# Designing a minibinder against a Weissella DUF2513 protein

The target was a DUF2513 domain-containing protein from Weissella.

Target sequence: MKLDYNYLRDVMIAIEAAERRVTTRLRIDGLIQSSPTLQKHSLEETYFVLTQLEDAKLADVVTSAAMDADIGQLTFAGNEFLNNIRSDKVWKSVLTKVAKTAGSASLTIVANLAQLEMSKRLGLN

Starting binder sequence: SLDEDDRRSYRLYLRQTRRSIRNNRAQLEEGRRTGGMSPARRAQLESQLANLEKVDAALERKLAQ

All structures and binding outcomes here came from computer prediction, and none was measured.

## The middle of helix 1 and its partners on helix 2

When Leu12→Ile, Tyr13→Trp and Lys62→Glu were modeled together in the starting binder, the complex was severely destabilized. On helix 1, Leu12 had rested against target Arg86, while Tyr13 had touched target Asn83 and Met118 and hydrogen-bonded to Asn84. On helix 2, Lys62 had bonded to the backbone of target Arg121 and lain against Leu122. The mutant had no reliable placement, so no single replacement could be blamed.

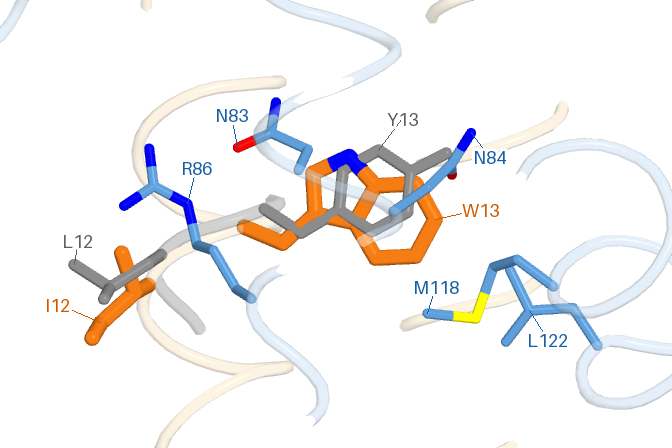
Tyr13→Trp and Leu12→Ile near target Asn83, Asn84, Arg86 and Met118, with old side chains gray, new ones orange and target residues blue. These views use one predicted model apiece and draw its polar contacts as dashes; the discussion ignores those that don't recur across predictions.

Once Ser9→Glu and Gln16→Asn were made on helix 1, the predicted interaction stayed about as it was. Glu9 hydrogen-bonded to target Ser87 but lost serine's contact with Arg86. The shorter Asn16 traded a hydrogen bond with target Glu16 for one with Asn83. Gains and losses may have canceled, and the starting design remained the current lead.

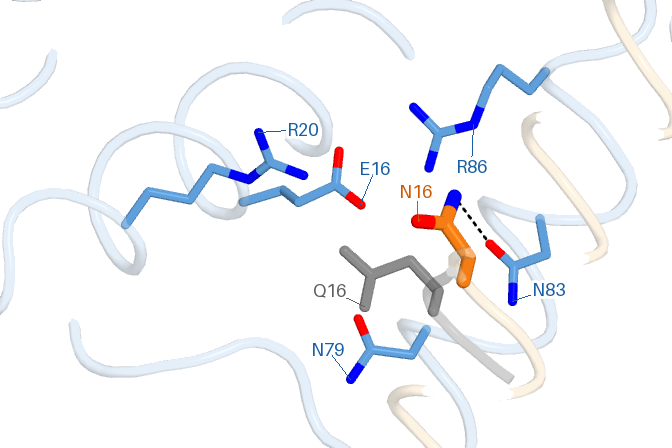
Gln16→Asn with target Glu16, Arg20 and Asn83.

The predicted effect of Asn24→Ile and Gln48→Ile on binding was strongly negative. Asn24 on helix 1 had only grazed target Phe76, while Gln48 on helix 2 had leaned on it. Hydrophobic side chains might seem natural beside that ring, but the mutant could not be placed with confidence, leaving no contacts to explain the loss.

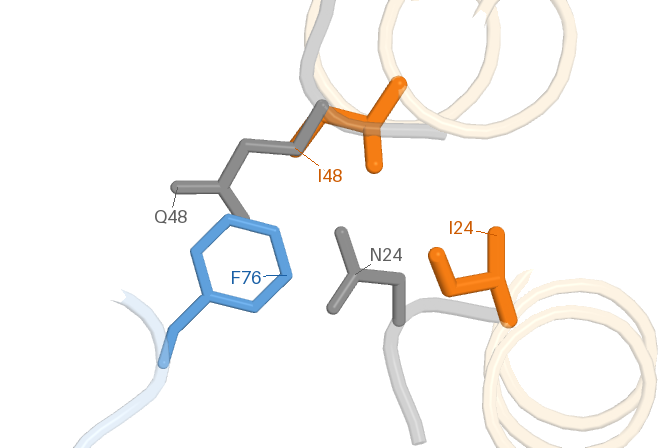
Gln48→Ile and Asn24→Ile beside target Phe76.

When Gln48→Leu and Lys62→Arg were modeled on helix 2, the complex was greatly destabilized. Again no dependable binding arrangement emerged. Arginine kept the charge at position 62, so suspicion fell more on swapping the polar glutamine beside target Phe76 for a hydrocarbon, though that was not tested alone.

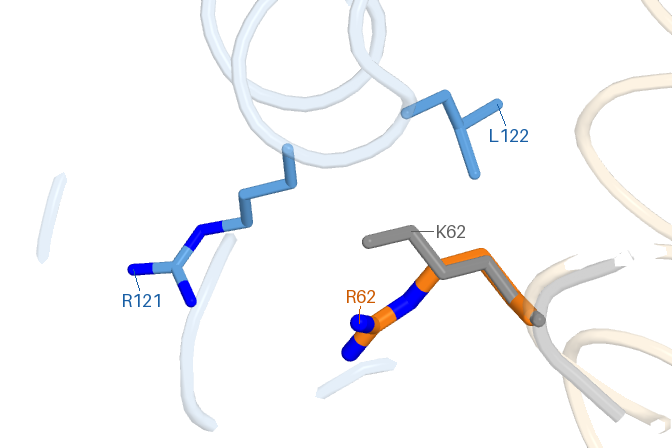
Lys62→Arg with target Arg121 and Leu122.

Once Gln16→Met, Leu59→Ile and Lys62→Arg were made, the predicted interaction was undermined. Met16 lay against target Arg86, giving up glutamine's hydrogen bond to Glu16, although binder Arg19 formed a salt bridge there. On helix 2, Ile59 still touched target Leu122, and Arg62 reproduced lysine's contacts. The loss of a polar side chain at 16 was therefore a plausible cause.

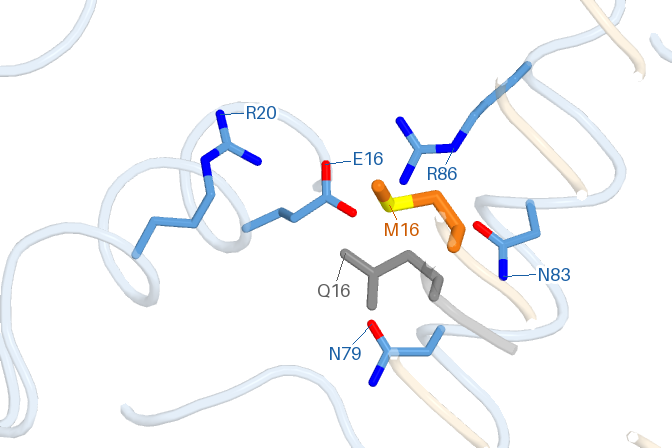
Gln16→Met with target Glu16, Asn83 and Arg86.

The predicted effect of Asp5→Glu, Gln16→Asn and Asn51→Tyr on binding was positive. On helix 2, Asn51 had made no lasting contact, whereas the larger tyrosine reached target Glu80, which also gained a hydrogen bond from binder Tyr13. Asn16 now bonded to both target Glu16 and Asn83. Glu5, early in helix 1, brought a like charge near target Asp88, hardly an obvious benefit. Since Asn16 had appeared in a neutral mutant, Tyr51 was a likely contributor, though unproven. All three replacements entered the current lead.

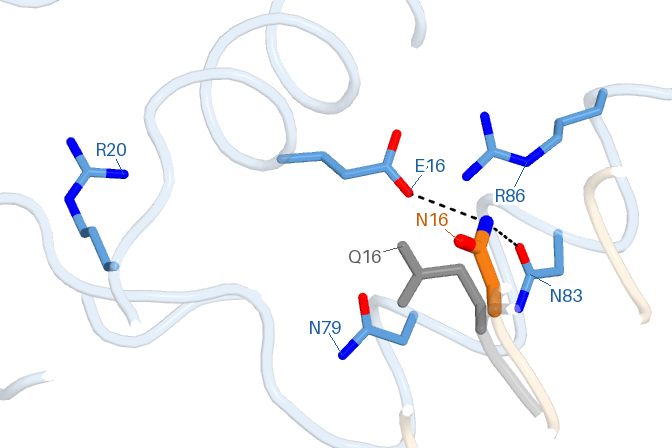
Gln16→Asn among target Glu16, Arg20 and Asn83.

## The N-terminal end and the residues near Glu80

When Asp3→Tyr, Tyr10→His and Lys54→Leu were modeled in the current lead, the complex was sharply destabilized. Asp3, in the binder's opening loop, had formed a salt bridge with target Lys89, and tyrosine made no steady contact in its place. On helix 1, the smaller, more polar His10 only brushed target Met118 and Leu122, which Tyr10 had covered. Position 54 on helix 2 stayed marginal to target Leu124. Both the charge pair and the hydrophobic contact probably mattered.

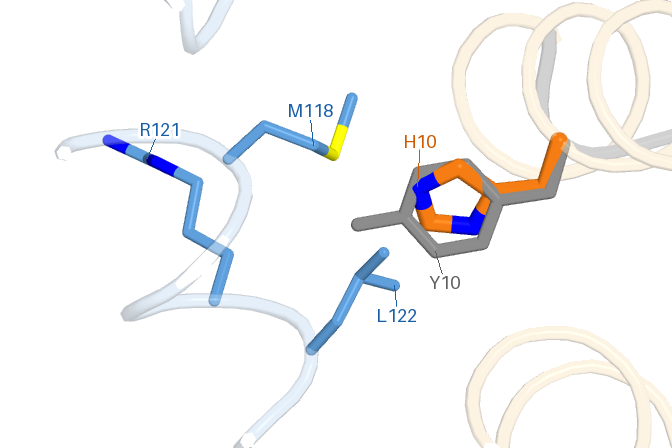
Tyr10→His with target Met118, Arg121 and Leu122.

Once Asp3→Asn and Glu5→Ile were made, the predicted interaction was badly undermined. Asparagine resembles aspartate in shape but lacks its charge, and it scarcely reached target Lys89. Ile5 removed the like charge near target Asp88 without making a contact of its own. The lost salt bridge seemed the likelier culprit.

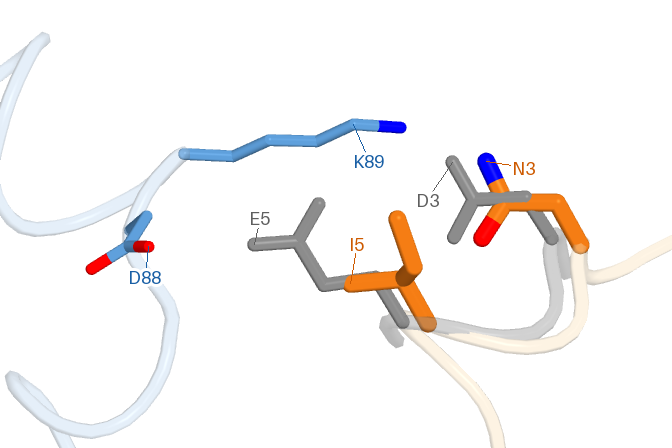
Glu5→Ile and Asp3→Asn near target Asp88 and Lys89.

The predicted effect of Glu5→Arg, Asp6→Ser and Tyr51→Ala on binding was strongly negative. Arg5 did form a salt bridge with target Asp88. However, Asp6 on helix 1 had both touched and charge-paired with target Lys89, which serine hardly reached. Ala51 left target Glu80, and binder Tyr13 lost its hydrogen bond there. The new bridge apparently could not offset those losses.

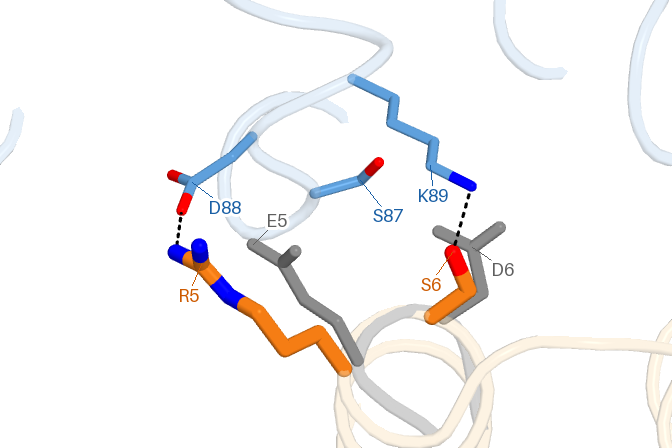
Glu5→Arg and Asp6→Ser with target Ser87, Asp88 and Lys89.

When Asp3→Ser, Ser9→Gln and Arg61→Lys were modeled, the complex was destabilized. Ser3 kept only faint contact with target Lys89, Gln9 sat against target Ser87 as serine had, and Lys61 on helix 2 lost a marginal touch on target Leu122. Binder Glu5 no longer sat close to target Asp88, but the missing Asp3 salt bridge probably counted for more.

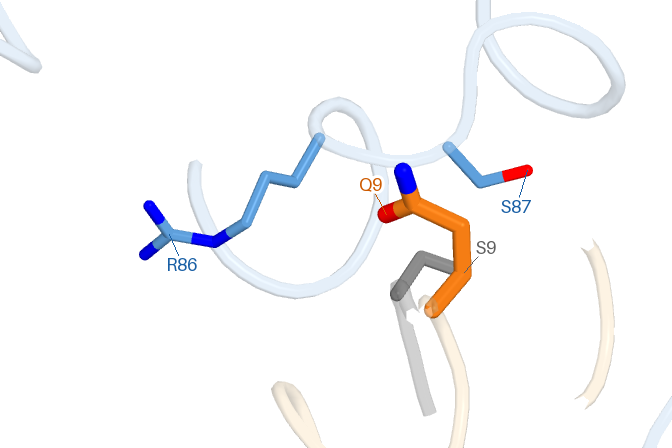
Ser9→Gln beside target Arg86 and Ser87.

Once Arg19→Tyr, Tyr51→Glu and Lys62→Ala were made, the predicted interaction was severely undermined. Tyr19 on helix 1 lost arginine's salt bridge to target Glu19. Glu51 put a negative charge beside target Glu80, where the ring had been. Ala62 was too short to bond to the backbone of target Arg121 and only skimmed Leu122. Any of these could have contributed.

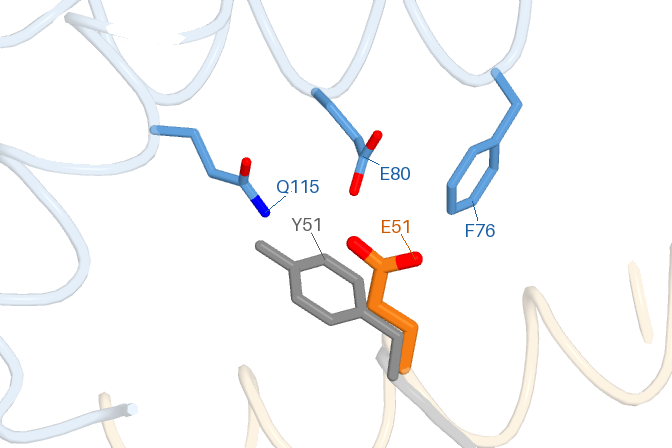
Tyr51→Glu with target Phe76, Glu80 and Gln115.

The predicted effect of Tyr51→His and Ala58→Pro on binding was negative. The contacts did not explain it. His51 touched target Phe76 and Glu80 and hydrogen-bonded to the latter, Pro58 kept alanine's contact with target Leu124, and binder Glu5 came against target Asp88. Proline lacks the backbone hydrogen a helix needs, so it may have strained helix 2.

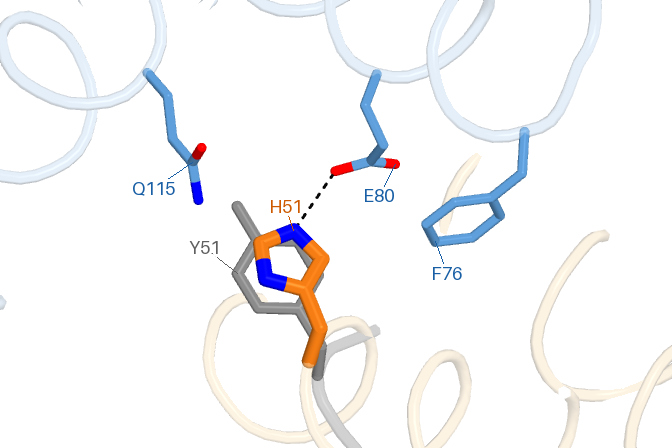
Tyr51→His with target Phe76, Glu80 and Gln115.

## The faces toward Arg86 and the target's C-terminus

When Asp6→Ile and Ser9→Ala were modeled, the complex was stabilized. Ile6 gave up the salt bridge to target Lys89 but stayed against that side chain, whose long hydrocarbon stem suits a nonpolar partner. Binder Asp3 kept its own bridge and now nestled against the lysine too. Ala9 touched target Arg86 as well as Ser87, and binder Glu5 gained a hydrogen bond to Ser87. Compared with the earlier serine at 6, this suggested that bulk there could stand in for charge. Both replacements joined the current lead.

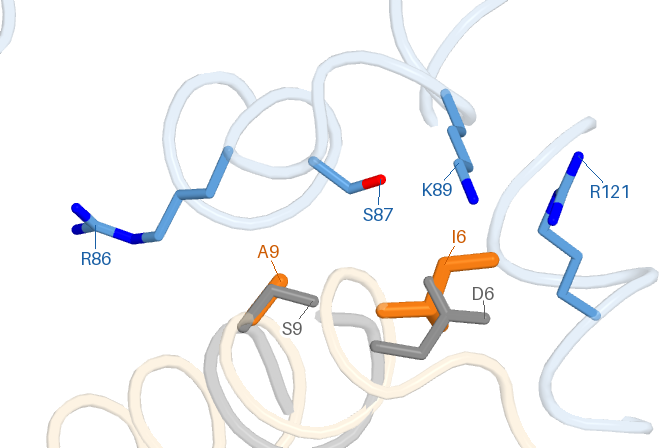
Asp6→Ile and Ser9→Ala with target Arg86, Ser87 and Lys89.

Once Leu12→Phe, Arg19→Gln and Ala58→Val were made, the predicted interaction was greatly undermined. Phe12 still met target Arg86, and Val58 touched target Leu122 as well as Leu124. Gln19 lost the contact that arginine by then made with target Arg20. Elsewhere, binder Ala9 left target Arg86, and hydrogen bonds from binder Tyr13 to target Asn84 and from binder Asn16 to target Arg20 disappeared. The bulkier side chains may have nudged the binder out of position.

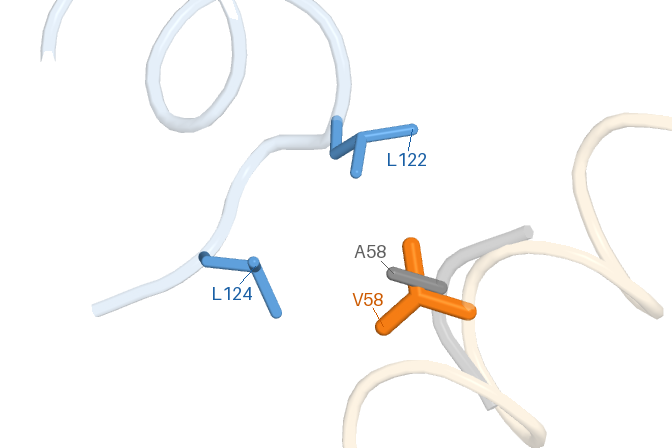
Ala58→Val beside target Leu122 and Leu124.

The predicted effect of Asp3→Ser, Leu12→Asn and Arg61→Phe on binding was strongly negative. Ser3 offered target Lys89 a hydrogen bond in place of a salt bridge, and polar Asn12 hardly touched target Arg86. Phe61 lost arginine's light contact with target Leu122 and Gly123, and binder Arg19 came away from target Arg20. The weakened hold on Lys89 and Arg86 was a reasonable explanation.

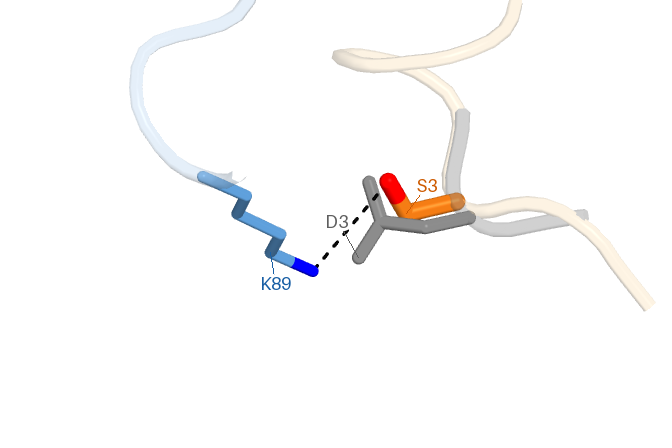
Asp3→Ser beside target Lys89.

When Leu12→Val, Leu52→Ser and Ala58→Gly were modeled, the complex was stabilized. Val12 kept the contact with target Arg86 using less bulk. On helix 2, Ser52 largely released target Phe76, and Gly58 only grazed target Leu122 and Leu124. Meanwhile, binder Tyr51 reached Phe76 and binder Arg61 hydrogen-bonded to the backbone of Leu122. Smaller side chains may have let these neighbors settle in, though no replacement was isolated. All three were kept.

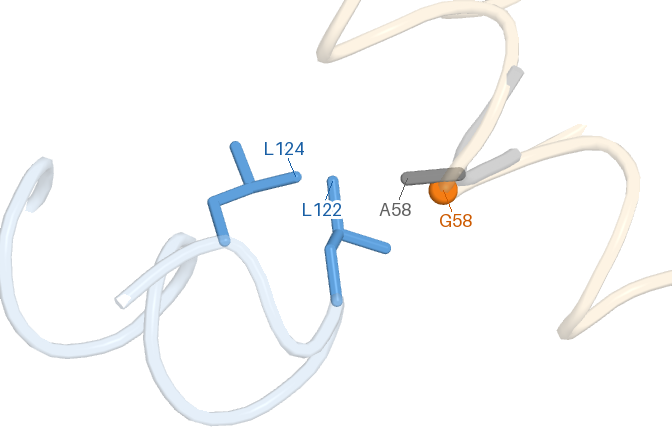
Ala58→Gly beside target Leu122 and Leu124.

## What the predictions favored

That mutant was the best design overall, predicted to bind far better than the start and with a confidently modeled interface. It carried Asp5→Glu, Asp6→Ile, Ser9→Ala, Leu12→Val, Gln16→Asn, Asn51→Tyr, Leu52→Ser and Ala58→Gly.

Final binder sequence: SLDEEIRRAYRVYLRNTRRSIRNNRAQLEEGRRTGGMSPARRAQLESQLAYSEKVDAGLERKLAQ

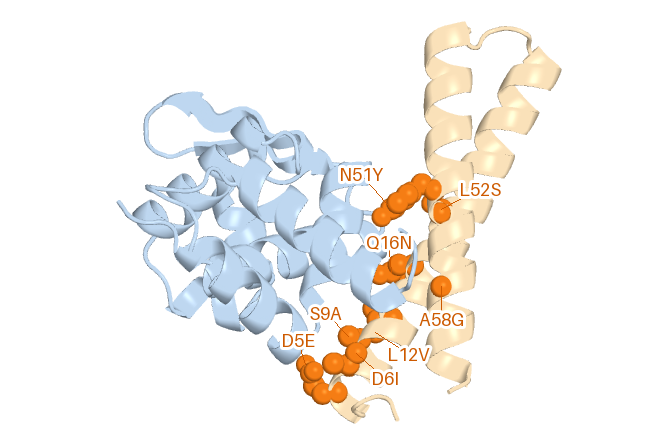
The whole final complex, with the target pale blue, the binder pale orange and side chains that differ from the start as orange spheres.

Every mutant combined replacements, so these preferences are inferences. Along the binder's opening loop and helix 1, the predictions favored an acid at 3 and a nonpolar side chain at 6, both meeting target Lys89. Compact Ala9 and Val12 suited target Arg86. Tyr10 covered target Met118 and Leu122, Tyr13 bonded to target Glu80 and Asn84, and Asn16 provided a short amide for target Glu16, Arg20 and Asn83.

On binder helix 2, they favored Gln48 beside target Phe76 and an aromatic Tyr51 spanning Phe76 and Glu80, with small residues at 52 and 58. Leu59 rested on target Leu122, while the long, basic Arg61 and Lys62 reached the backbone of target Leu122 and Arg121.

The changes to avoid, judging by the mutants predicted to bind worse, were removing the charge at binder position 3, shrinking Tyr10 or Tyr51, placing an acid beside target Glu80, making 48 hydrophobic, stripping the basic side chain from 62, and putting proline or added bulk at 58.